Researcher: The target is mitochondrial glutaredoxin-related protein 5 from Neoptera.

Target sequence: MSGKLILRQLLRQGIVAQRMPMFKRFESATTASGATNFNKDTLKQLVNTNKVVIFMKGNPEAPKCGFSNAVVQILRMHGVQYDAHDVLQSDELRQSIKEFSDWPTIPQVYINGEFVGGCDILLQMHQSGDLIEELKKVGIESILLKEADNKDNTKAD

Starting minibinder: RSKRLRRLAEEALNLFLSLIRVFEAFEEHMDDLIREIERRRRADHHGDDDDDGDPEIPIDIYKSAREIMSRFFEQRFRQFLRFQLYLLLHKQ

The two are predicted to dock like this:
């Protein structure tokens, strides 16, 4: 299978190839979310603290992964104010929010308390113009919409 | 002619979005692996020693792979984002 070739190249640079049991251990670590501080009700409140709420690796000033950085950059381009939660500060939060959304990766974007998607979905919405429309539905005017209107209607001064 | 260019751009975007989803999963898996290795190493340093005879795991290889992929993707994403913004602003 083609994926085995890529894995073999990575393993050739390291000694890990002969210790595949580590991957089994990580795969089987699906934790029941009976975790204390991030139950479903608490997460529901958290995603409703602002019109746009994201969960990311790092913070908006210093993202710790490229996909989290991409979400921050898209939201910055639209001029959106949002709440950001750094899942690297709490393994409980990181696990609980994945279970809450039934989405296995970070970042995660919530608009008006509803899960929208990760980096790929937000980029797709940005490209299609759907993000501008979703933001408008919750009372947020994207600065990209304002700039486009100004190009069409602005008289020179 | 602009219809063909638009179709090619849409196909490229769809492929790129699929790669993003795959790489998001890869990054998350690598982060889980790194965290588990570090958790076990902290336990070993506080306990006596020997964690079931597990050999020393070269965690630096996993950290390097994760970092290389993250930097590579971030750089390509920034280039792709500029291109998409250009298309949005010149859409007629």
């Amino acid at each position: 299978m083609s994926g085995k070739l890529i894995l073999r190249q990575l393993l050739r640079q390291g000694i890990v190839a002969q210790r595949m049991p580590m991957f089994k251990r990580f795969e089987s670590a699906t934790t029941a979310s009976g975790a204390t501080n991030f139950n479903k009700d608490t997460l529901k409140q958290l995603v409703n603290t602002n019109k746009v709420v994201i969960f990311m690796k790092g913070n908006p000033e210093a993202p710790k992964c490229g996909f989290s950085n991409a979400v921050v950059q898209i939201l910055r381009m639209h001029g959106v104010q949002y709440d950001a939660h750094d899942v690297l500060q709490s393994d409980e939060l990181r696990q609980s929010i994945k279970e809450f959304s039934d989405w296995p990766t970070i970042p995660q974007v919530y608009i008006n308390g509803e899960f929208v998607g990760g980096c790929d979905i937000l980029l797709q919405m940005h490209q299609s113009g759907d993000l501008i429309e979703e933001l408008k539905k919750v009372g947020i005017e994207s600065i990209l919409l304002k700039e486009a209107d100004n190009k069409d209607n602005t008289k020179a001064d | 002619r602009s219809k063909r260019l638009r179709r090619l751009a849409e196909e490229a975007l769809n492929l790129f979005l699929s790669l993003i989803r795959v790489f998001e999963a890869f990054e998350e898996h690598m982060d889980d692996l790194i965290r588990e290795i570090e958790r076990r190493r902290r336990a070993d340093h506080h306990g006596d020693d020997d964690d079931d005879g597990d050999p020393e795991i070269p965690i630096d290889i996993y950290k390097s792979a994760r970092e290389i992929m993250s930097r590579f993707f971030e750089q390509r994403f920034r280039q792709f984002l500029r291109f998409q913004l250009y298309l949005l602003l010149h859409k007629q």

Modeller: Every structure and outcome here is a computed prediction, with no laboratory measurement behind it.

Researcher: The first step changes binder Glu27 and Glu36 to Asp. Glu27 forms a salt bridge with target Lys57 and touches Cys65 and Phe67; Glu36 has no steady contact. How would this change engagement?

Modeller: It strengthens predicted engagement, so this becomes the template, the design that later changes build on. Asp27 keeps target Lys57 and Phe67 but leaves Cys65. The binder shifts, its Asp31 gaining a salt bridge to target Arg94 and its Arg66 losing a hydrogen bond. The shorter acid may fit better, though neither change is isolated.

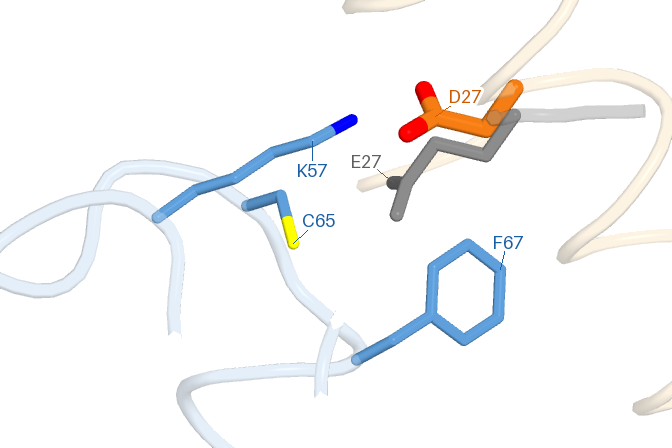
Binder Glu27 to Asp, with the old side chain gray, the new one orange and target Lys57, Cys65 and Phe67 blue. Throughout, dashed lines are the polar contacts of just the one model drawn; the text follows the consensus of the predictions, so the two can differ.

Researcher: Binder Asp31 pairs with target Lys57 and Arg94. Is Asp31 to Ser beneficial, detrimental or neutral?

Modeller: Strongly detrimental in the prediction, with no reliable placement of the binder. Serine lacks the negative charge, which this particular template seems to depend on.

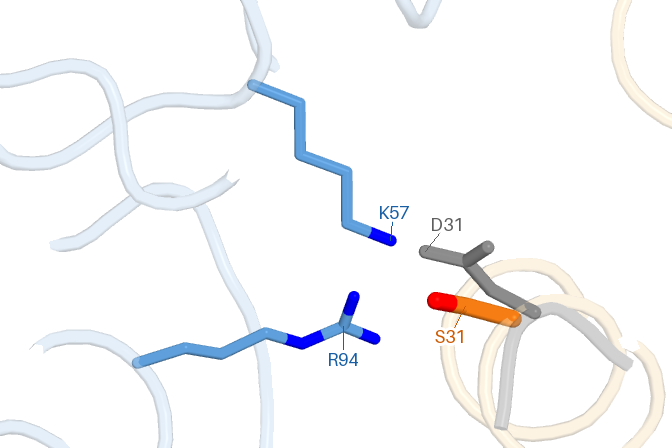
Binder Asp31 to Ser, beside target Lys57 and Arg94.

Researcher: Next are binder Glu24 to Met, Asp27 to Ile and Asp32 to Trp. Glu24 hydrogen-bonds to the target backbone at Cys119 and Asp120, while Asp27 and Asp32 pair with target Lys57 and Arg94 respectively. Does the variant lose affinity?

Modeller: Yes, predicted affinity falls sharply, and no convincing complex forms. Stripping acids from a positive surface probably costs attraction, but the blame cannot be divided.

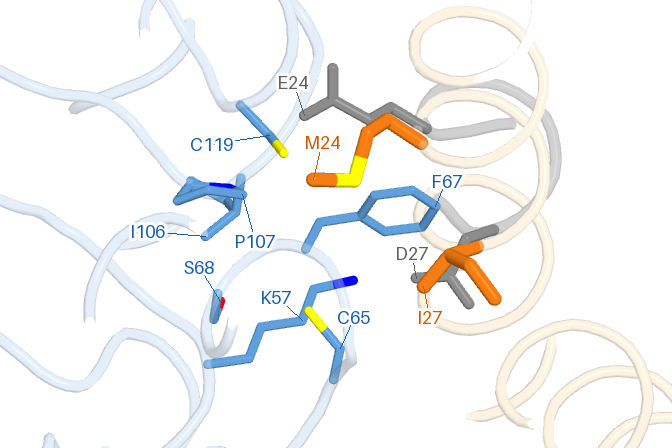
Binder Glu24 to Met and Asp27 to Ile, near target Lys57, Phe67 and Cys119.

Researcher: Now take binder Leu17 to Ala, Glu28 to Tyr and Glu74 to Met. On the target, Leu17 touches Leu123 and Gln124, Glu28 pairs with Lys57, Arg94 and Lys98, and Glu74 meets Gly66. Which binds more strongly, variant or template?

Modeller: The template, by a wide predicted margin. The variant's position is uncertain. Losing Glu28's salt bridges is a plausible cause, though the changes come together.

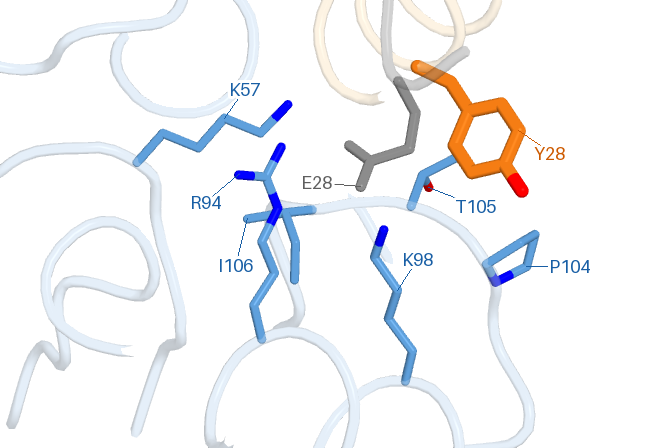
Binder Glu28 to Tyr, among target Lys57, Arg94 and Lys98.

Researcher: Binder Phe73 rests against target Gly66, Phe67, Ala70 and Cys119. Binder Leu88 has no steady contact, and Leu89 grazes target Leu7. Are Phe73 to Met, Leu88 to His and Leu89 to Asn together an improvement or a regression?

Modeller: A large predicted regression. Met73 retains only target Phe67, and the binder shifts, losing some packing at its Glu24 and Asp27. A broad ring may fill this spot better than a flexible chain, although the leucine changes could contribute.

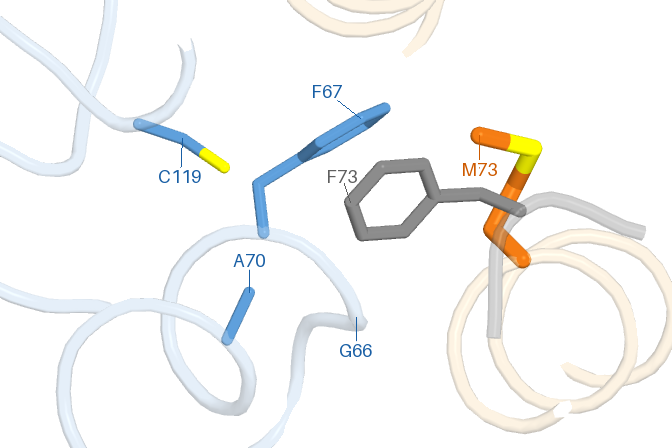
Binder Phe73 to Met, with target Gly66, Phe67, Ala70 and Cys119.

Researcher: Binder Glu74 touches target Gly66. Is Glu74 to Met, on its own, worse than the template?

Modeller: No, it is predicted to bind better and becomes the template. Met74 lies against target Gly66 and Asn69, suggesting that a long nonpolar chain suits this helix surface. The earlier combination apparently masked a useful change.

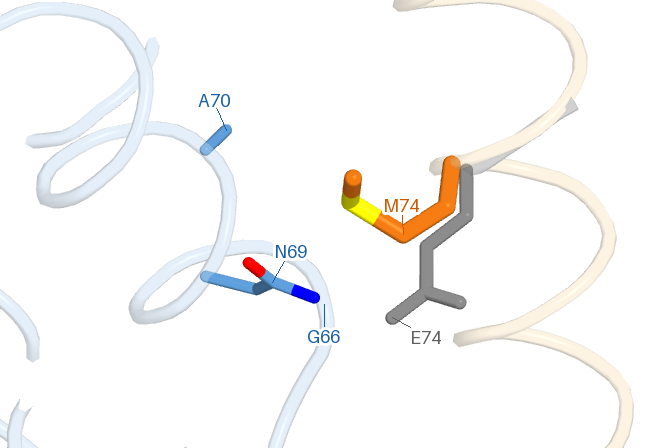
Binder Glu74 to Met, beside target Gly66, Asn69 and Ala70.

Researcher: Binder Ile20 touches target Phe67, Cys119 and Asp120. Binder Phe26 has no steady contact, and Phe73 covers target Gly66, Phe67, Ala70 and Cys119. How would Ile20 to Thr, Phe26 to Ile and Phe73 to Tyr change engagement?

Modeller: They strengthen modelled engagement, and all enter the template. Thr20 keeps target Cys119 and Asp120, and Tyr73 keeps Phe67 and Cys119. Binder Asp32 gains a salt bridge to target Lys98, while binder Phe80 leaves target Leu123. The new hydroxyls may suit a partly polar surface, but the contacts don't clearly explain the gain or single out a change.

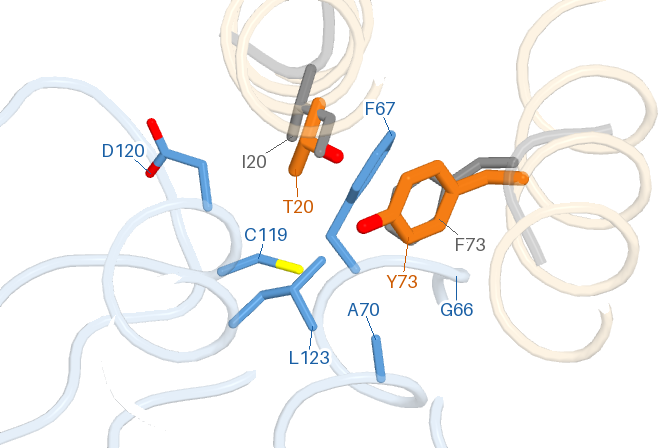
Binder Phe73 to Tyr and Ile20 to Thr, around target Phe67, Cys119 and Asp120.

Researcher: Binder Phe23 sits against target Phe67. Which label fits Phe23 to Arg: beneficial, detrimental or neutral?

Modeller: Severely detrimental, as computed. No dependable bound arrangement emerges, probably because a charged group replaces a nonpolar contact between rings.

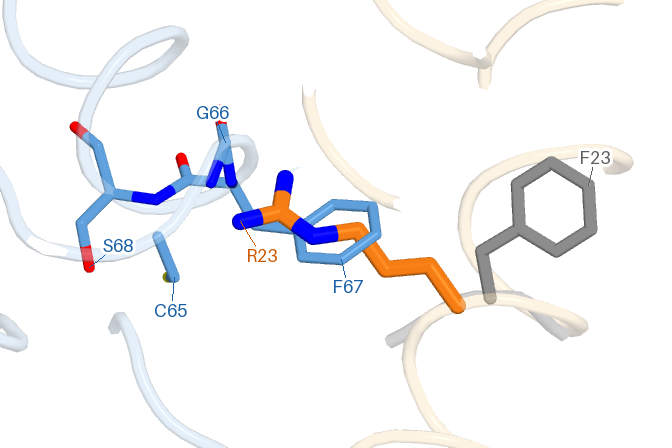
Binder Phe23 to Arg, near target Cys65, Gly66, Phe67 and Ser68.

Researcher: Binder Ala25 just brushes target Thr105. Does Ala25 to Arg lose affinity?

Modeller: No, predicted affinity is roughly preserved, and the template stays. Arg25 leans on Thr105, but binder Glu24 loses its hydrogen bond to target Asp120, and binder Asp32 its bridge to target Lys98. These effects may cancel.

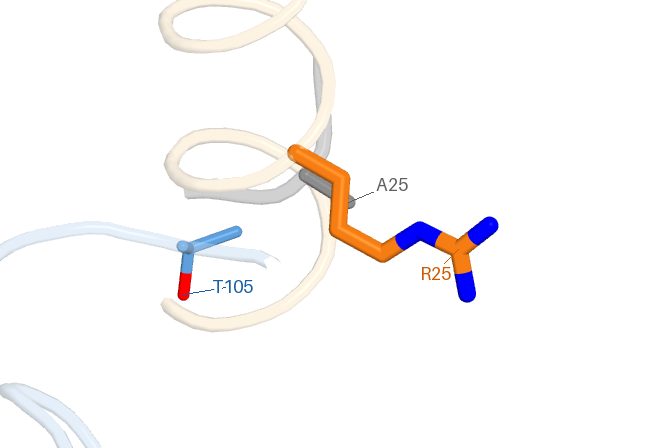
Binder Ala25 to Arg, beside target Thr105.

Researcher: Binder Met74 now covers target Gly66, Asn69 and Ala70. How does Met74 to Asn rank against the template?

Modeller: The template is predicted to bind more strongly. Asn74 hydrogen-bonds to target Asn69 but gives up Gly66 and Ala70. Since methionine also beats glutamate, nonpolar coverage seems more valuable here than a polar group.

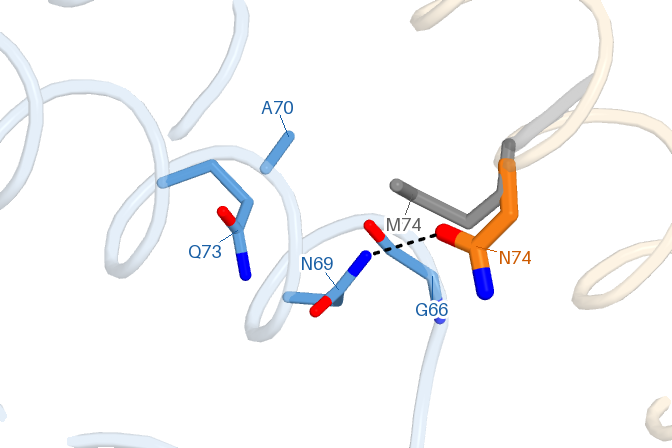
Binder Met74 to Asn, with target Gly66, Asn69, Ala70 and Gln73.

Researcher: Binder Glu28 and Asp31 both pair with target Lys57 and Arg94, and Glu28 also reaches Lys98 and the Ile106 backbone. Is Glu28 to Asp with Asp31 to Gly an improvement or a regression?

Modeller: A major computed regression, leaving the docking unresolved. Asp28 keeps the charge but may fall short of its partners, while glycine removes a charge and can destabilize a helix. Either could be responsible.

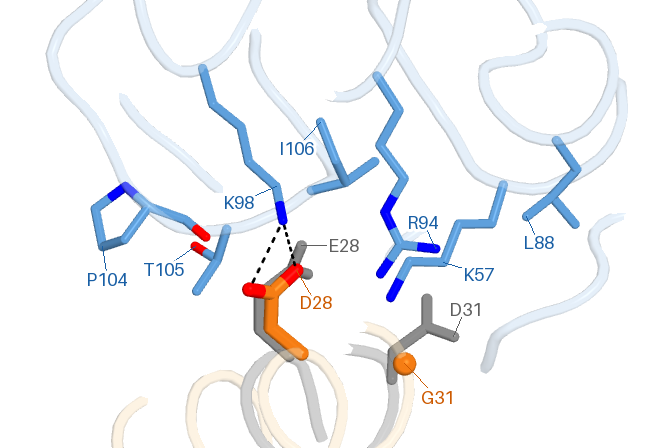
Binder Glu28 to Asp and Asp31 to Gly, near target Lys57, Arg94 and Lys98.

Researcher: Binder Leu81 skims target Met77, Leu123 and His126. Is Leu81 to Tyr worse at binding?

Modeller: Yes, it is predicted to be worse. Tyr81 settles against target Met77, but binder Asp31 loses packing with target Arg94, and binder Asp32 its bridge to Lys98. The bulky ring may disturb the fit elsewhere.

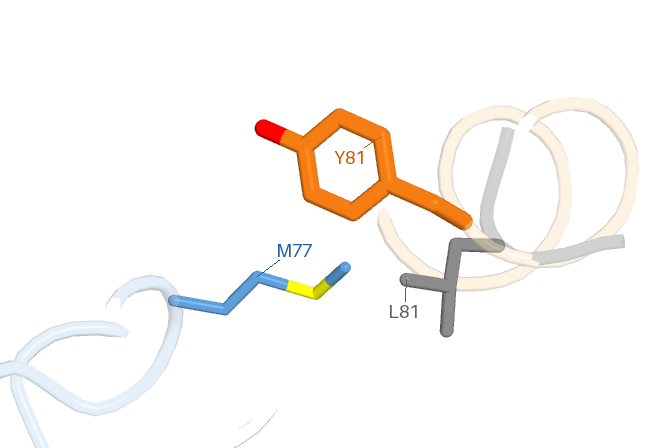
Binder Leu81 to Tyr, beside target Met77.

Researcher: Next come binder Glu24 to Thr, Leu33 to Lys and Leu81 to Met. Glu24 touches target Phe67, Thr105 and Cys119 and makes its backbone hydrogen bonds. Leu33 has no steady contact, and Leu81 only those glancing ones. What happens to engagement?

Modeller: Predicted engagement is about unchanged, so the template stays. Thr24 keeps target Phe67 and Thr105 without the hydrogen bonds, and Met81 contacts target Met77 and His126. That packing, or relief from repulsion between binder Glu24 and target Asp120, may offset the loss.

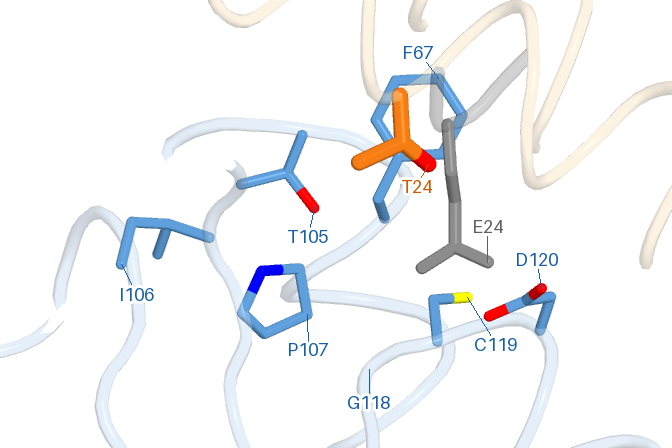
Binder Glu24 to Thr, among target Phe67, Thr105, Cys119 and Asp120.

Researcher: Binder Leu17 touches target Asp120, Leu123 and Gln124, and Asp31 still bridges target Lys57 and Arg94. Is Leu17 to Val with Asp31 to Ser beneficial, detrimental or neutral?

Modeller: Neutral in the prediction, and not carried forward. Val17 keeps the same partners, Ser31 hydrogen-bonds to target Lys57, and binder Arg35 gains contact with target Asp91. Serine was very costly earlier, so the updated template or the accompanying valine may cushion the lost charge.

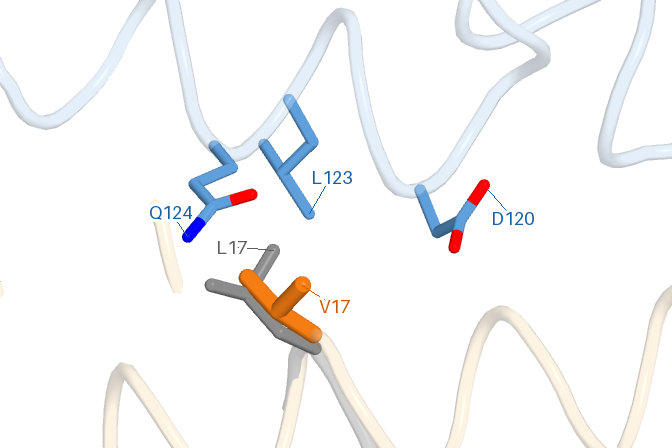
Binder Leu17 to Val, with target Asp120, Leu123 and Gln124.

Researcher: Binder Glu28 pairs with target Lys57, Arg94 and Lys98, while binder Arg35 sits near the like-charged Arg94. Does Glu28 to Arg with Arg35 to Lys lose affinity?

Modeller: Yes, expected affinity drops steeply, and the binder finds no clear seat. Position 35 keeps its charge, so the likelier cause is Arg28 facing a positive cluster.

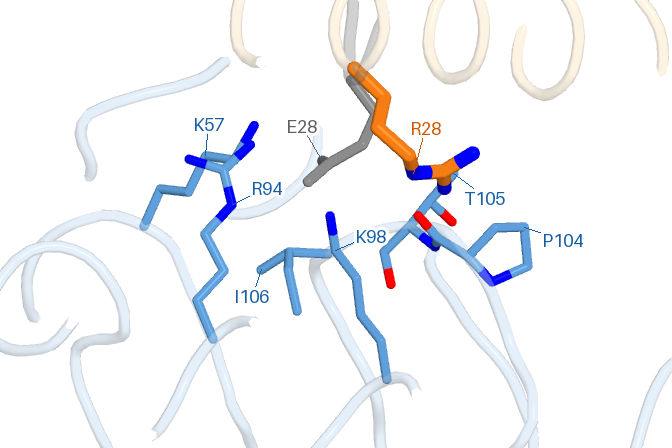
Binder Glu28 to Arg, among target Lys57, Arg94 and Lys98.

Researcher: Binder Arg21 forms a salt bridge with target Asp120, and Glu28 holds that same cluster. Which is stronger, the template or Arg21 to Ala with Glu28 to Thr?

Modeller: The template is predicted to be far stronger. Ala21 still touches target Asp120, and Thr28 target Thr105, but their salt bridges are gone. Contact alone apparently cannot replace charge pairing, though each change's share is unknown.

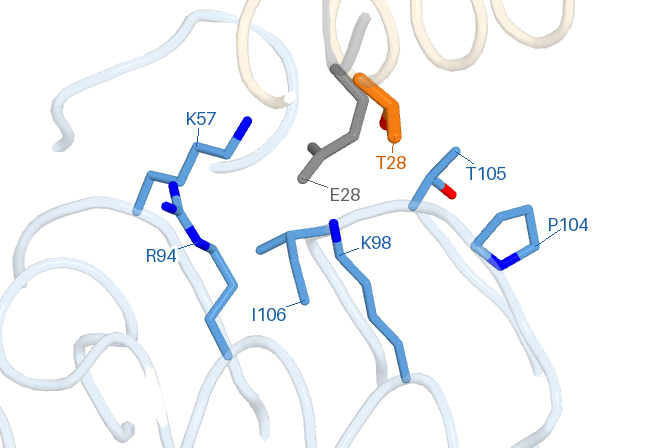
Binder Glu28 to Thr, near target Lys57, Arg94, Lys98 and Thr105.

Researcher: Binder Asp31 bridges target Lys57 and Arg94, and binder Leu89 grazes target Lys151. Is Asp31 to Ala with Leu89 to Arg an improvement or a regression?

Modeller: A large predicted regression, with no trustworthy binding geometry. Alanine offers neither aspartate's charge nor serine's hydrogen bond, which may explain it, although Arg89 could also matter.

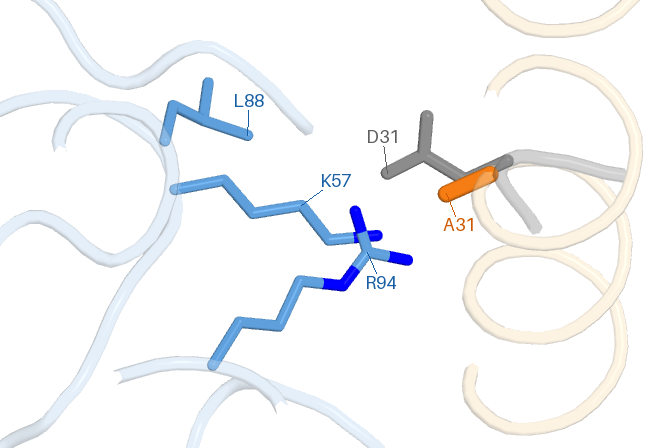
Binder Asp31 to Ala, beside target Lys57, Leu88 and Arg94.

Researcher: Which design is best overall?

Modeller: The template carrying Ile20 to Thr, Phe26 to Ile, Glu27 to Asp, Glu36 to Asp, Phe73 to Tyr and Glu74 to Met. It is predicted to bind far better than the start, with a confidently modelled interface.

Final sequence: RSKRLRRLAEEALNLFLSLTRVFEAIDEHMDDLIRDIERRRRADHHGDDDDDGDPEIPIDIYKSAREIMSRFYMQRFRQFLRFQLYLLLHKQ

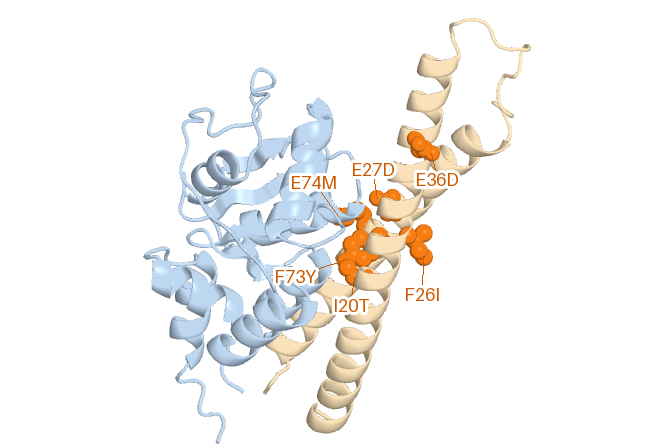
The final complex, with the target pale blue, the binder pale orange and side chains that differ from the start as orange spheres.

Researcher: What does this target want from a binder?

Modeller: The predictions favor acids on the binder's first helix, at 27, 28, 31 and 32, facing target Lys57, Arg94 and Lys98. Glu28 looks central: every variant replacing it fares much worse, though none changes it alone. Target Asp120 offers the opposite charge, met by binder Arg21.

Around target Phe67, they favor aromatic rings at binder 23 and 73, with methionine at 74 across target Gly66, Asn69 and Ala70. Binder Phe16, Leu17 and Phe77 supply nonpolar cover for target Leu123. Positions 17, 24 and 25 show some latitude, and serine at 31 is tolerated in only one setting.

They argue against removing or reversing the charge of the acidic patch, and against arginine at 23, asparagine or glutamate at 74, and bulky tyrosine at 81.